Designing a minibinder against a DinB family protein

The target, a DinB family protein from Reinekea, or possibly one domain of it: MREIVIKNIKDRFGVLSELASSLTEVQFISKLDVPKYKTIEDHLWCIVGARESYFKALAAGKWQGFSCSLADGSDKLSYELALRQTQERFDRVLSNVLWNESTENILASLYEHETMHEGQIIRLIYGLGLEMPQSSKWA

The starting design, a 70-residue minibinder: MKFSDKQKKLLIRLIFATIDLADYAAYYPGSMSKEDVFNFFYSKFKDLKEDFSKEELRDLFDETFEEYKR

The site is mostly helical. The binder's first helix runs along a target stretch that includes Tyr111, Glu112, Gly119 and Arg123. Its second and third helices and the loop between them meet the target's Ile4 and Asn8, and several binder side chains gather around the target's loop residue Trp138. All structures and outcomes here are a model's predictions, plausible but untested by experiment.

Trial 1 makes p.Arg13Phe/p.Thr18Tyr in the binder's first helix. Arg13 hydrogen bonds to the target's Asn105 and Ser109, rests on Ala108 and forms a salt bridge with Glu112, while Thr18 only grazes the target's Tyr111. The pair is predicted to be harmful, and the starting design remains the running best. No reliable binding arrangement emerges. Phenylalanine cannot replace arginine's polar bonds, which may explain the loss, though the bulky Tyr18 could contribute.

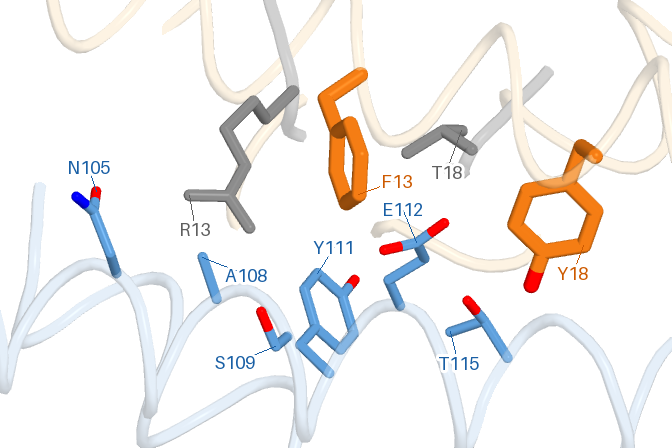
Close-up of p.Arg13Phe/p.Thr18Tyr, with old side chains gray, new ones orange, and the target's Asn105, Ser109, Tyr111 and Glu112 among the residues in blue. In every panel, a dashed line is a polar contact in that particular model; the text counts only contacts that most of the models share.

Trial 2 tries p.Ala25Gly/p.Leu48Phe. Ala25, in the first helix, sits against the target's Ile122 and Trp138, and Leu48, in the third, against its Ile4. The pair is predicted to be harmless but no real help, so it is not kept. Gly25 just brushes the target's Gly119, Ile122 and Tyr126, while Phe48 reaches its Glu3 as well as Ile4. A small loss of packing and a small gain may cancel.

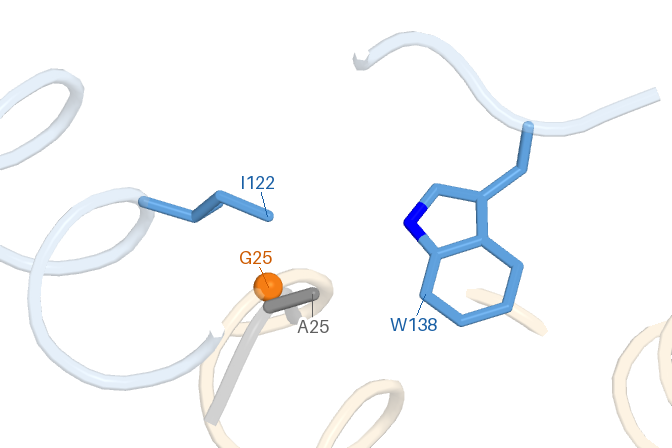
Close-up of p.Ala25Gly with the target's Ile122 and Trp138.

Trial 3 combines p.Leu14Phe/p.Phe45Glu. Leu14, in the first helix, contacts the target's Val5 and Tyr111, and the loop residue Phe45 lies on its Ile4 and Asn8. The calculation disfavors the pair, and both changes are dropped. The model cannot place this variant with confidence. A charge against isoleucine is probably costly, and a ring at 14 may also be too large.

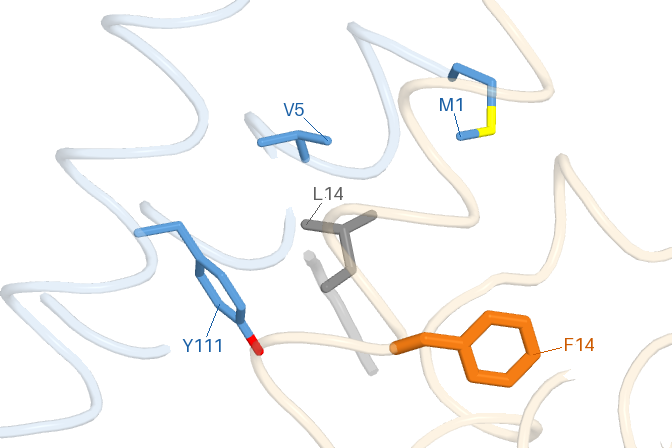
Close-up of p.Leu14Phe, overlaid on the earlier design's pose, with the target's Met1, Val5 and Tyr111.

Trial 4 makes p.Lys44Leu in the second helix. Lys44 has a backbone hydrogen bond to the target's Asn8, and its positive charge lies near the target's Arg12. This change is predicted to stabilize the complex greatly, and it gives a new running best. Leu44 keeps the backbone bond. The binder's Phe45 gains contact with the target's Tyr111, while its Arg13 leaves the target's Ala108. The likely benefit is relief of repulsion between two positive side chains.

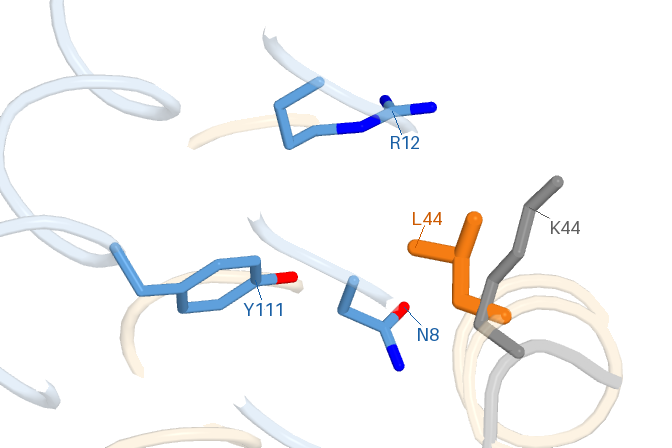
Close-up of p.Lys44Leu with the target's Asn8, Arg12 and Tyr111.

Trial 5 tests p.Phe45Thr, replacing the loop ring that now touches the target's Ile4, Asn8 and Tyr111. The result is computed to be highly unfavorable, so Phe45 stays. No dependable complex is found. Threonine is short and partly polar, and probably cannot span the two target helices that the ring connects.

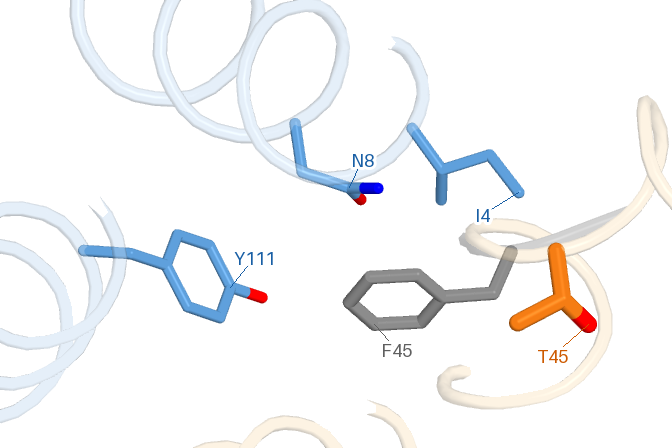
Close-up of p.Phe45Thr with the target's Ile4, Asn8 and Tyr111.

Trial 6 introduces p.Met32Pro in the loop after the first helix, where Met32 leans on the target's Trp138. The calculation strongly disfavors it, and the running best stands. The variant's placement is uncertain. Proline lacks methionine's reach and restricts the backbone, so a distorted loop may matter as much as the lost contact.

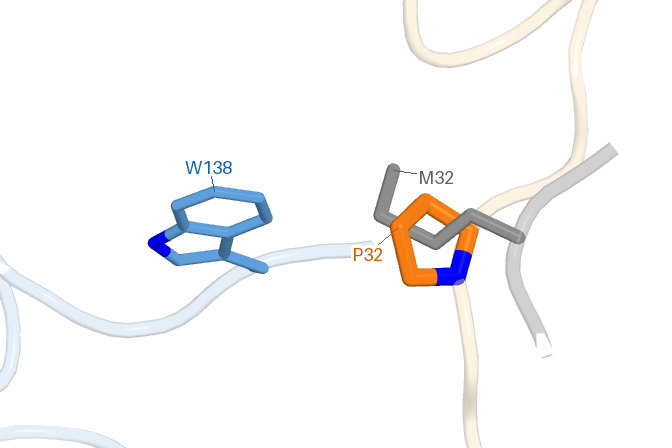
Close-up of p.Met32Pro, overlaid on the earlier design's pose, with the target's Trp138.

Trial 7 pairs p.Arg13His/p.Ala25Tyr. Arg13 still bonds to the target's Asn105, Ser109 and Glu112, and Ala25 is tucked against its Ile122 and Trp138. Together the changes are predicted to be very harmful, and neither is kept. There is no trustworthy structure to inspect. Histidine is shorter than arginine and mostly uncharged, and tyrosine may overfill the space at 25, so either could be responsible.

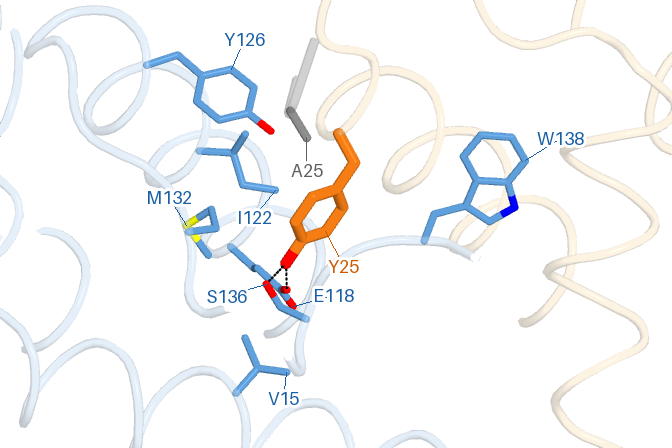
Close-up of p.Ala25Tyr with target residues including Glu118, Ile122, Tyr126 and Trp138.

Trial 8 makes p.Gln7Leu/p.Arg13His. Gln7, early in the first helix, hardly meets the target's Met1, whereas Arg13 holds its hydrogen bonds and salt bridge. This pair is predicted to destabilize the complex severely and is set aside. Again the binder finds no clear position. Three variants lacking Arg13 have now lost ground, which suggests that its length and charge matter, although each carries a second change.

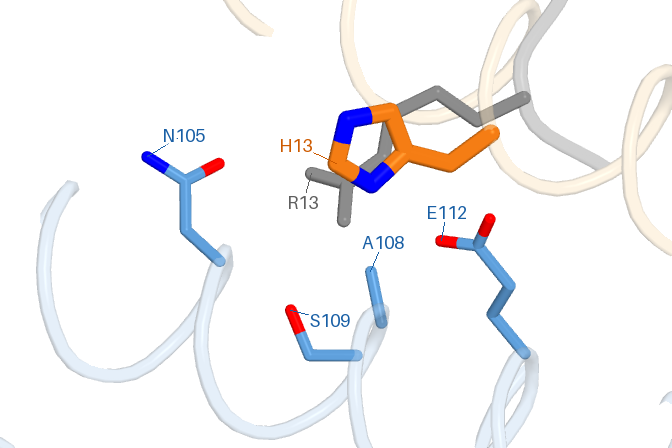
Close-up of p.Arg13His with the target's Asn105, Ala108, Ser109 and Glu112.

Trial 9 tries p.Tyr24Trp/p.Phe40Asp. Tyr24, in the first helix, covers the target's Gly119 and Gln120 and has a backbone hydrogen bond to its Arg123. Phe40, in the second helix, rests on the target's Trp138. The pair is computed to be favorable and joins the running best. Trp24 keeps those contacts and adds packing against the target's Arg123. Asp40 still touches the target's Trp138 and forms a salt bridge with its Lys137, while the binder's Met32 loses its Trp138 contact. Either the broader ring or the new charge pair could supply the gain.

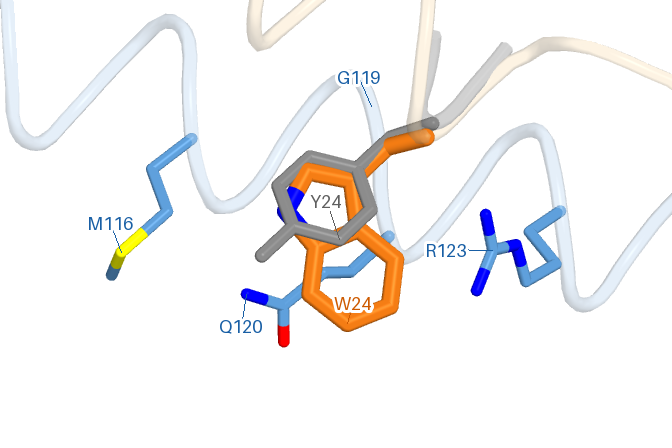
Close-up of p.Tyr24Trp with the target's Met116, Gly119, Gln120 and Arg123.

Trial 10 makes p.Asp40Phe/p.Lys46Pro. Asp40 engages the target's Lys137 and Trp138, and Lys46, at the start of the third helix, has no lasting target contact. The combination is predicted to be harmful and is not carried forward. Phe40 lies on the target's Trp138 without the salt bridge, and Pro46 makes no steady contact. The lost bridge may count, but proline could also strain the backbone beside the binder's Phe45.

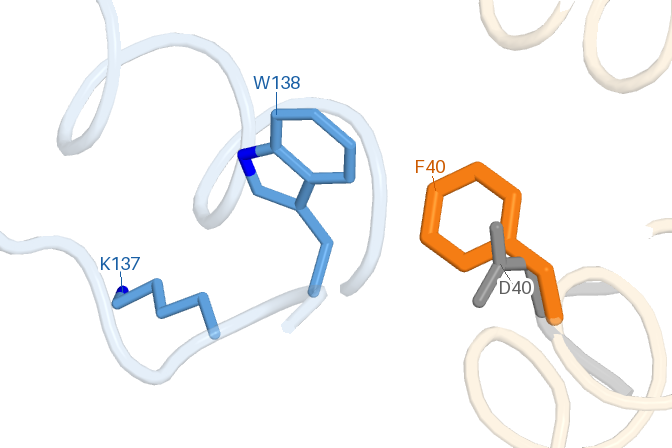
Close-up of p.Asp40Phe with the target's Lys137 and Trp138.

Trial 11 introduces p.Leu21Glu/p.Asp23Glu in the first helix. Leu21 contacts the target's Glu118 and Trp138, and Asp23 has a backbone hydrogen bond to its Arg123. The calculation disfavors this pair heavily, leaving the running best unchanged. No convincing arrangement results. Glu21 is the likelier cause, since it would put a negative charge beside the target's Glu118, whereas the change at 23 is conservative.

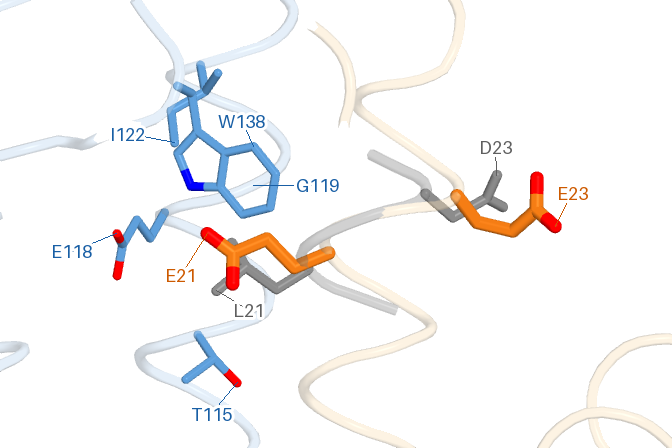
Close-up of p.Leu21Glu/p.Asp23Glu, overlaid on the earlier design's pose, with target residues including Thr115, Glu118 and Trp138.

Trial 12 tests p.Asp40Phe/p.Glu50Asn. Asp40 has its contacts with the target's Lys137 and Trp138, while Glu50, in the third helix, has no consistent partner on the target. The outcome is computed to be about neutral, and the variant is not adopted. Phe40 again meets only the target's Trp138, and Asn50 touches nothing steadily. The salt bridge thus appears dispensable, which points toward Pro46 as the trouble in trial 10.

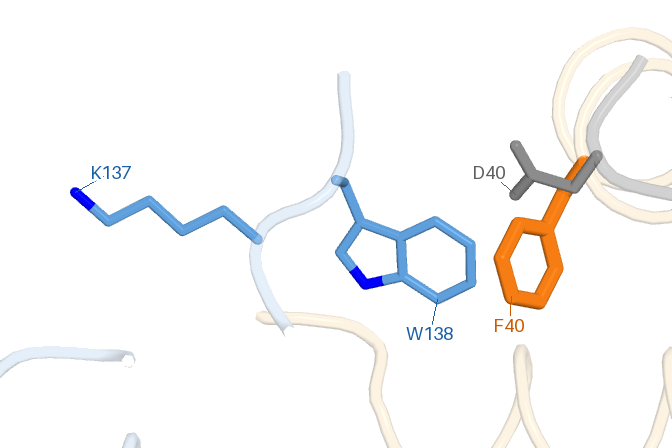
Close-up of p.Asp40Phe with the target's Lys137 and Trp138.

Trial 13 combines p.Ala17Asn/p.Trp24Asp in the first helix. Ala17 faces the target's Tyr111, and Trp24 spreads across its Gly119, Gln120 and Arg123, with a backbone bond to the last. The pair is predicted to destabilize the complex greatly, and both changes are discarded. The model settles on no reliable structure. A larger, polar asparagine may fit poorly against the tyrosine, but this trial cannot separate that from the change at 24.

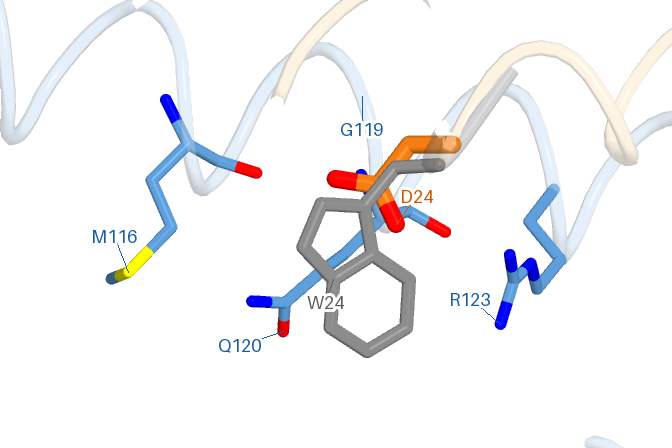
Close-up of p.Trp24Asp, overlaid on the earlier design's pose, with the target's Met116, Gly119, Gln120 and Arg123.

Trial 14 makes p.Trp24Asp/p.Pro29Thr. Trp24 has the same contacts as before, and Pro29, at the end of the first helix, touches the target's Arg123. These changes are predicted to be helpful, and the variant becomes the running best. Asp24 sits on the target's Gly119 and Arg123 and forms a salt bridge with the arginine, while Thr29 meets the target's Tyr126. The binder's Tyr27 and Tyr28 now contact Arg123, and Tyr28 also reaches Tyr126. In exchange, the binder's Asp23 loses its backbone bond to Arg123, and its Phe45 leaves the target's Asn8 and Tyr111. Removing proline may let the helix end settle around the new charge pair, though neither change is isolated. Asn17 now looks the likelier problem in trial 13.

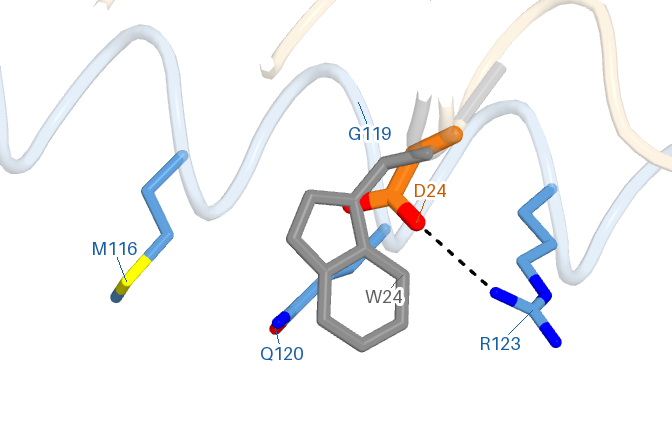
Close-up of p.Trp24Asp with the target's Met116, Gly119, Gln120 and Arg123.

Trial 15 tries p.Ala25Asn/p.Glu50Met. Ala25 remains against the target's Ile122 and Trp138, and Glu50 now hydrogen bonds to the backbone of the target's Met1. The pair is computed to be very unfavorable and is dropped. The binder's position becomes uncertain. Variants with tyrosine or asparagine at 25 fare badly while one with glycine holds level, suggesting a tight space, though methionine also cannot replace the bond at 50.

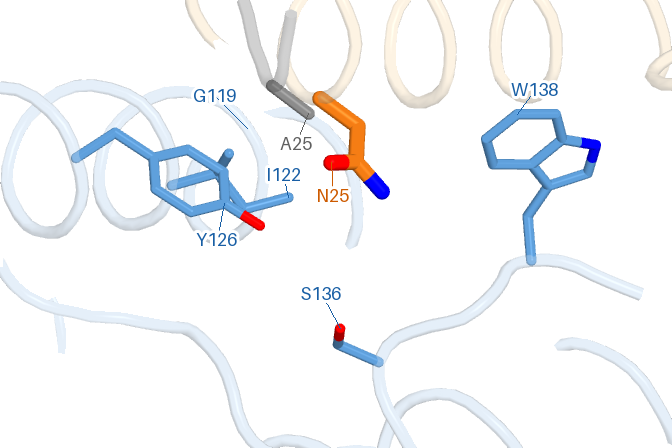
Close-up of p.Ala25Asn with the target's Gly119, Ile122, Tyr126, Ser136 and Trp138.

Trial 16 tests p.Leu21Val/p.Phe45Leu. At this stage Leu21 touches the target's Glu118, and Phe45 its Ile4. The calculation strongly disfavors the pair, so both residues stay. No well-defined complex appears. Both replacements are hydrophobic but smaller, so size and shape probably matter at one or both positions. Valine is also less suited to a helix than leucine.

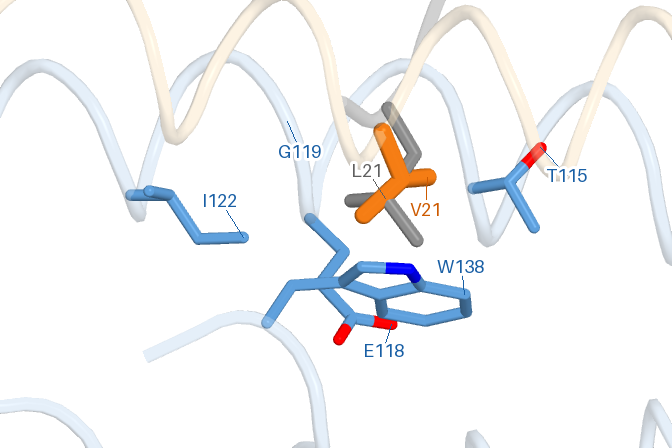
Close-up of p.Leu21Val with the target's Thr115, Glu118, Gly119, Ile122 and Trp138.

Trial 17 makes p.Asp40Phe/p.Phe65Tyr. Asp40 now has only its salt bridge to the target's Lys137, and Phe65, in the fourth helix, has no persistent target contact. The pair is favored by the calculation and is kept. Phe40 packs against the target's Trp138, while Tyr65 makes no steady contact. The binder's Phe45 regains the target's Asn8 and Tyr111, and its Asp47 trades packing and a salt bridge with the target's Lys7 for contact with Ile4. The binder's Leu44 stops packing against Asn8. Restored aromatic packing may help, but variants with p.Asp40Phe have now lost, tied and won, so the contacts alone do not explain the gain.

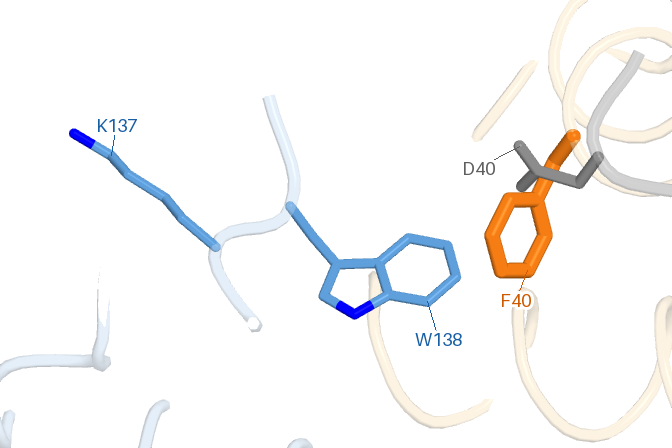
Close-up of p.Asp40Phe with the target's Lys137 and Trp138.

This design is the overall best. It carries p.Tyr24Asp/p.Pro29Thr/p.Lys44Leu/p.Phe65Tyr relative to the start, with position 40 back at phenylalanine. It is predicted to be far more favorable than the starting design, and its interface is modelled with confidence.

The final sequence: MKFSDKQKKLLIRLIFATIDLADDAAYYTGSMSKEDVFNFFYSLFKDLKEDFSKEELRDLFDETYEEYKR

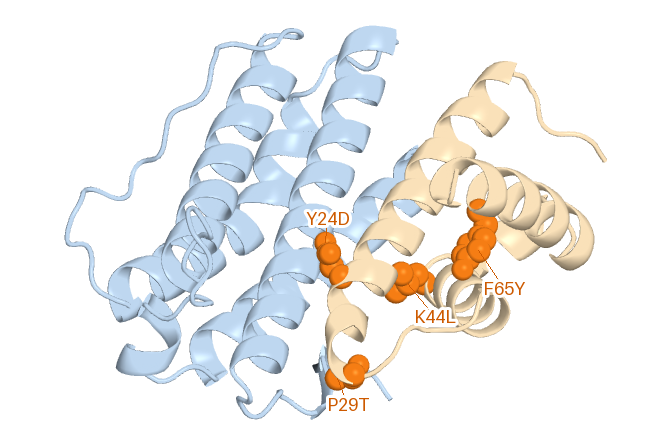
The whole final complex, with the target pale blue, the binder pale orange, and side chains that differ from the start as orange spheres.

For this target, the predictions favor a long first helix with side chains matched to each patch. Leucines at binder positions 10, 11 and 14 cover the target's Met1, Val5 and Tyr111, and a long, positive Arg13 engages its Asn105, Ser109 and Glu112. Small residues appear to suit binder positions 17 and 25, with leucine at 21. Around the target's Arg123 and Tyr126, the favored combination is the binder's Asp24, Tyr27, Tyr28 and Thr29. The target's Trp138 is met by the binder's Ala22, Ala25, Met32 and Phe40, though aspartate is also tolerated at 40.

The clearest evidence comes from single changes, where the predictions favor uncharged leucine over lysine at binder position 44, phenylalanine over threonine at 45, and methionine over proline at 32. They argue against a positive charge near the target's Arg12 and against shrinking the binder's Phe45. Less certainly, because the changes come in pairs, they also argue against losing the binder's Arg13, enlarging its residues 17 or 25, placing proline at 46, or setting an acid beside the target's Glu118.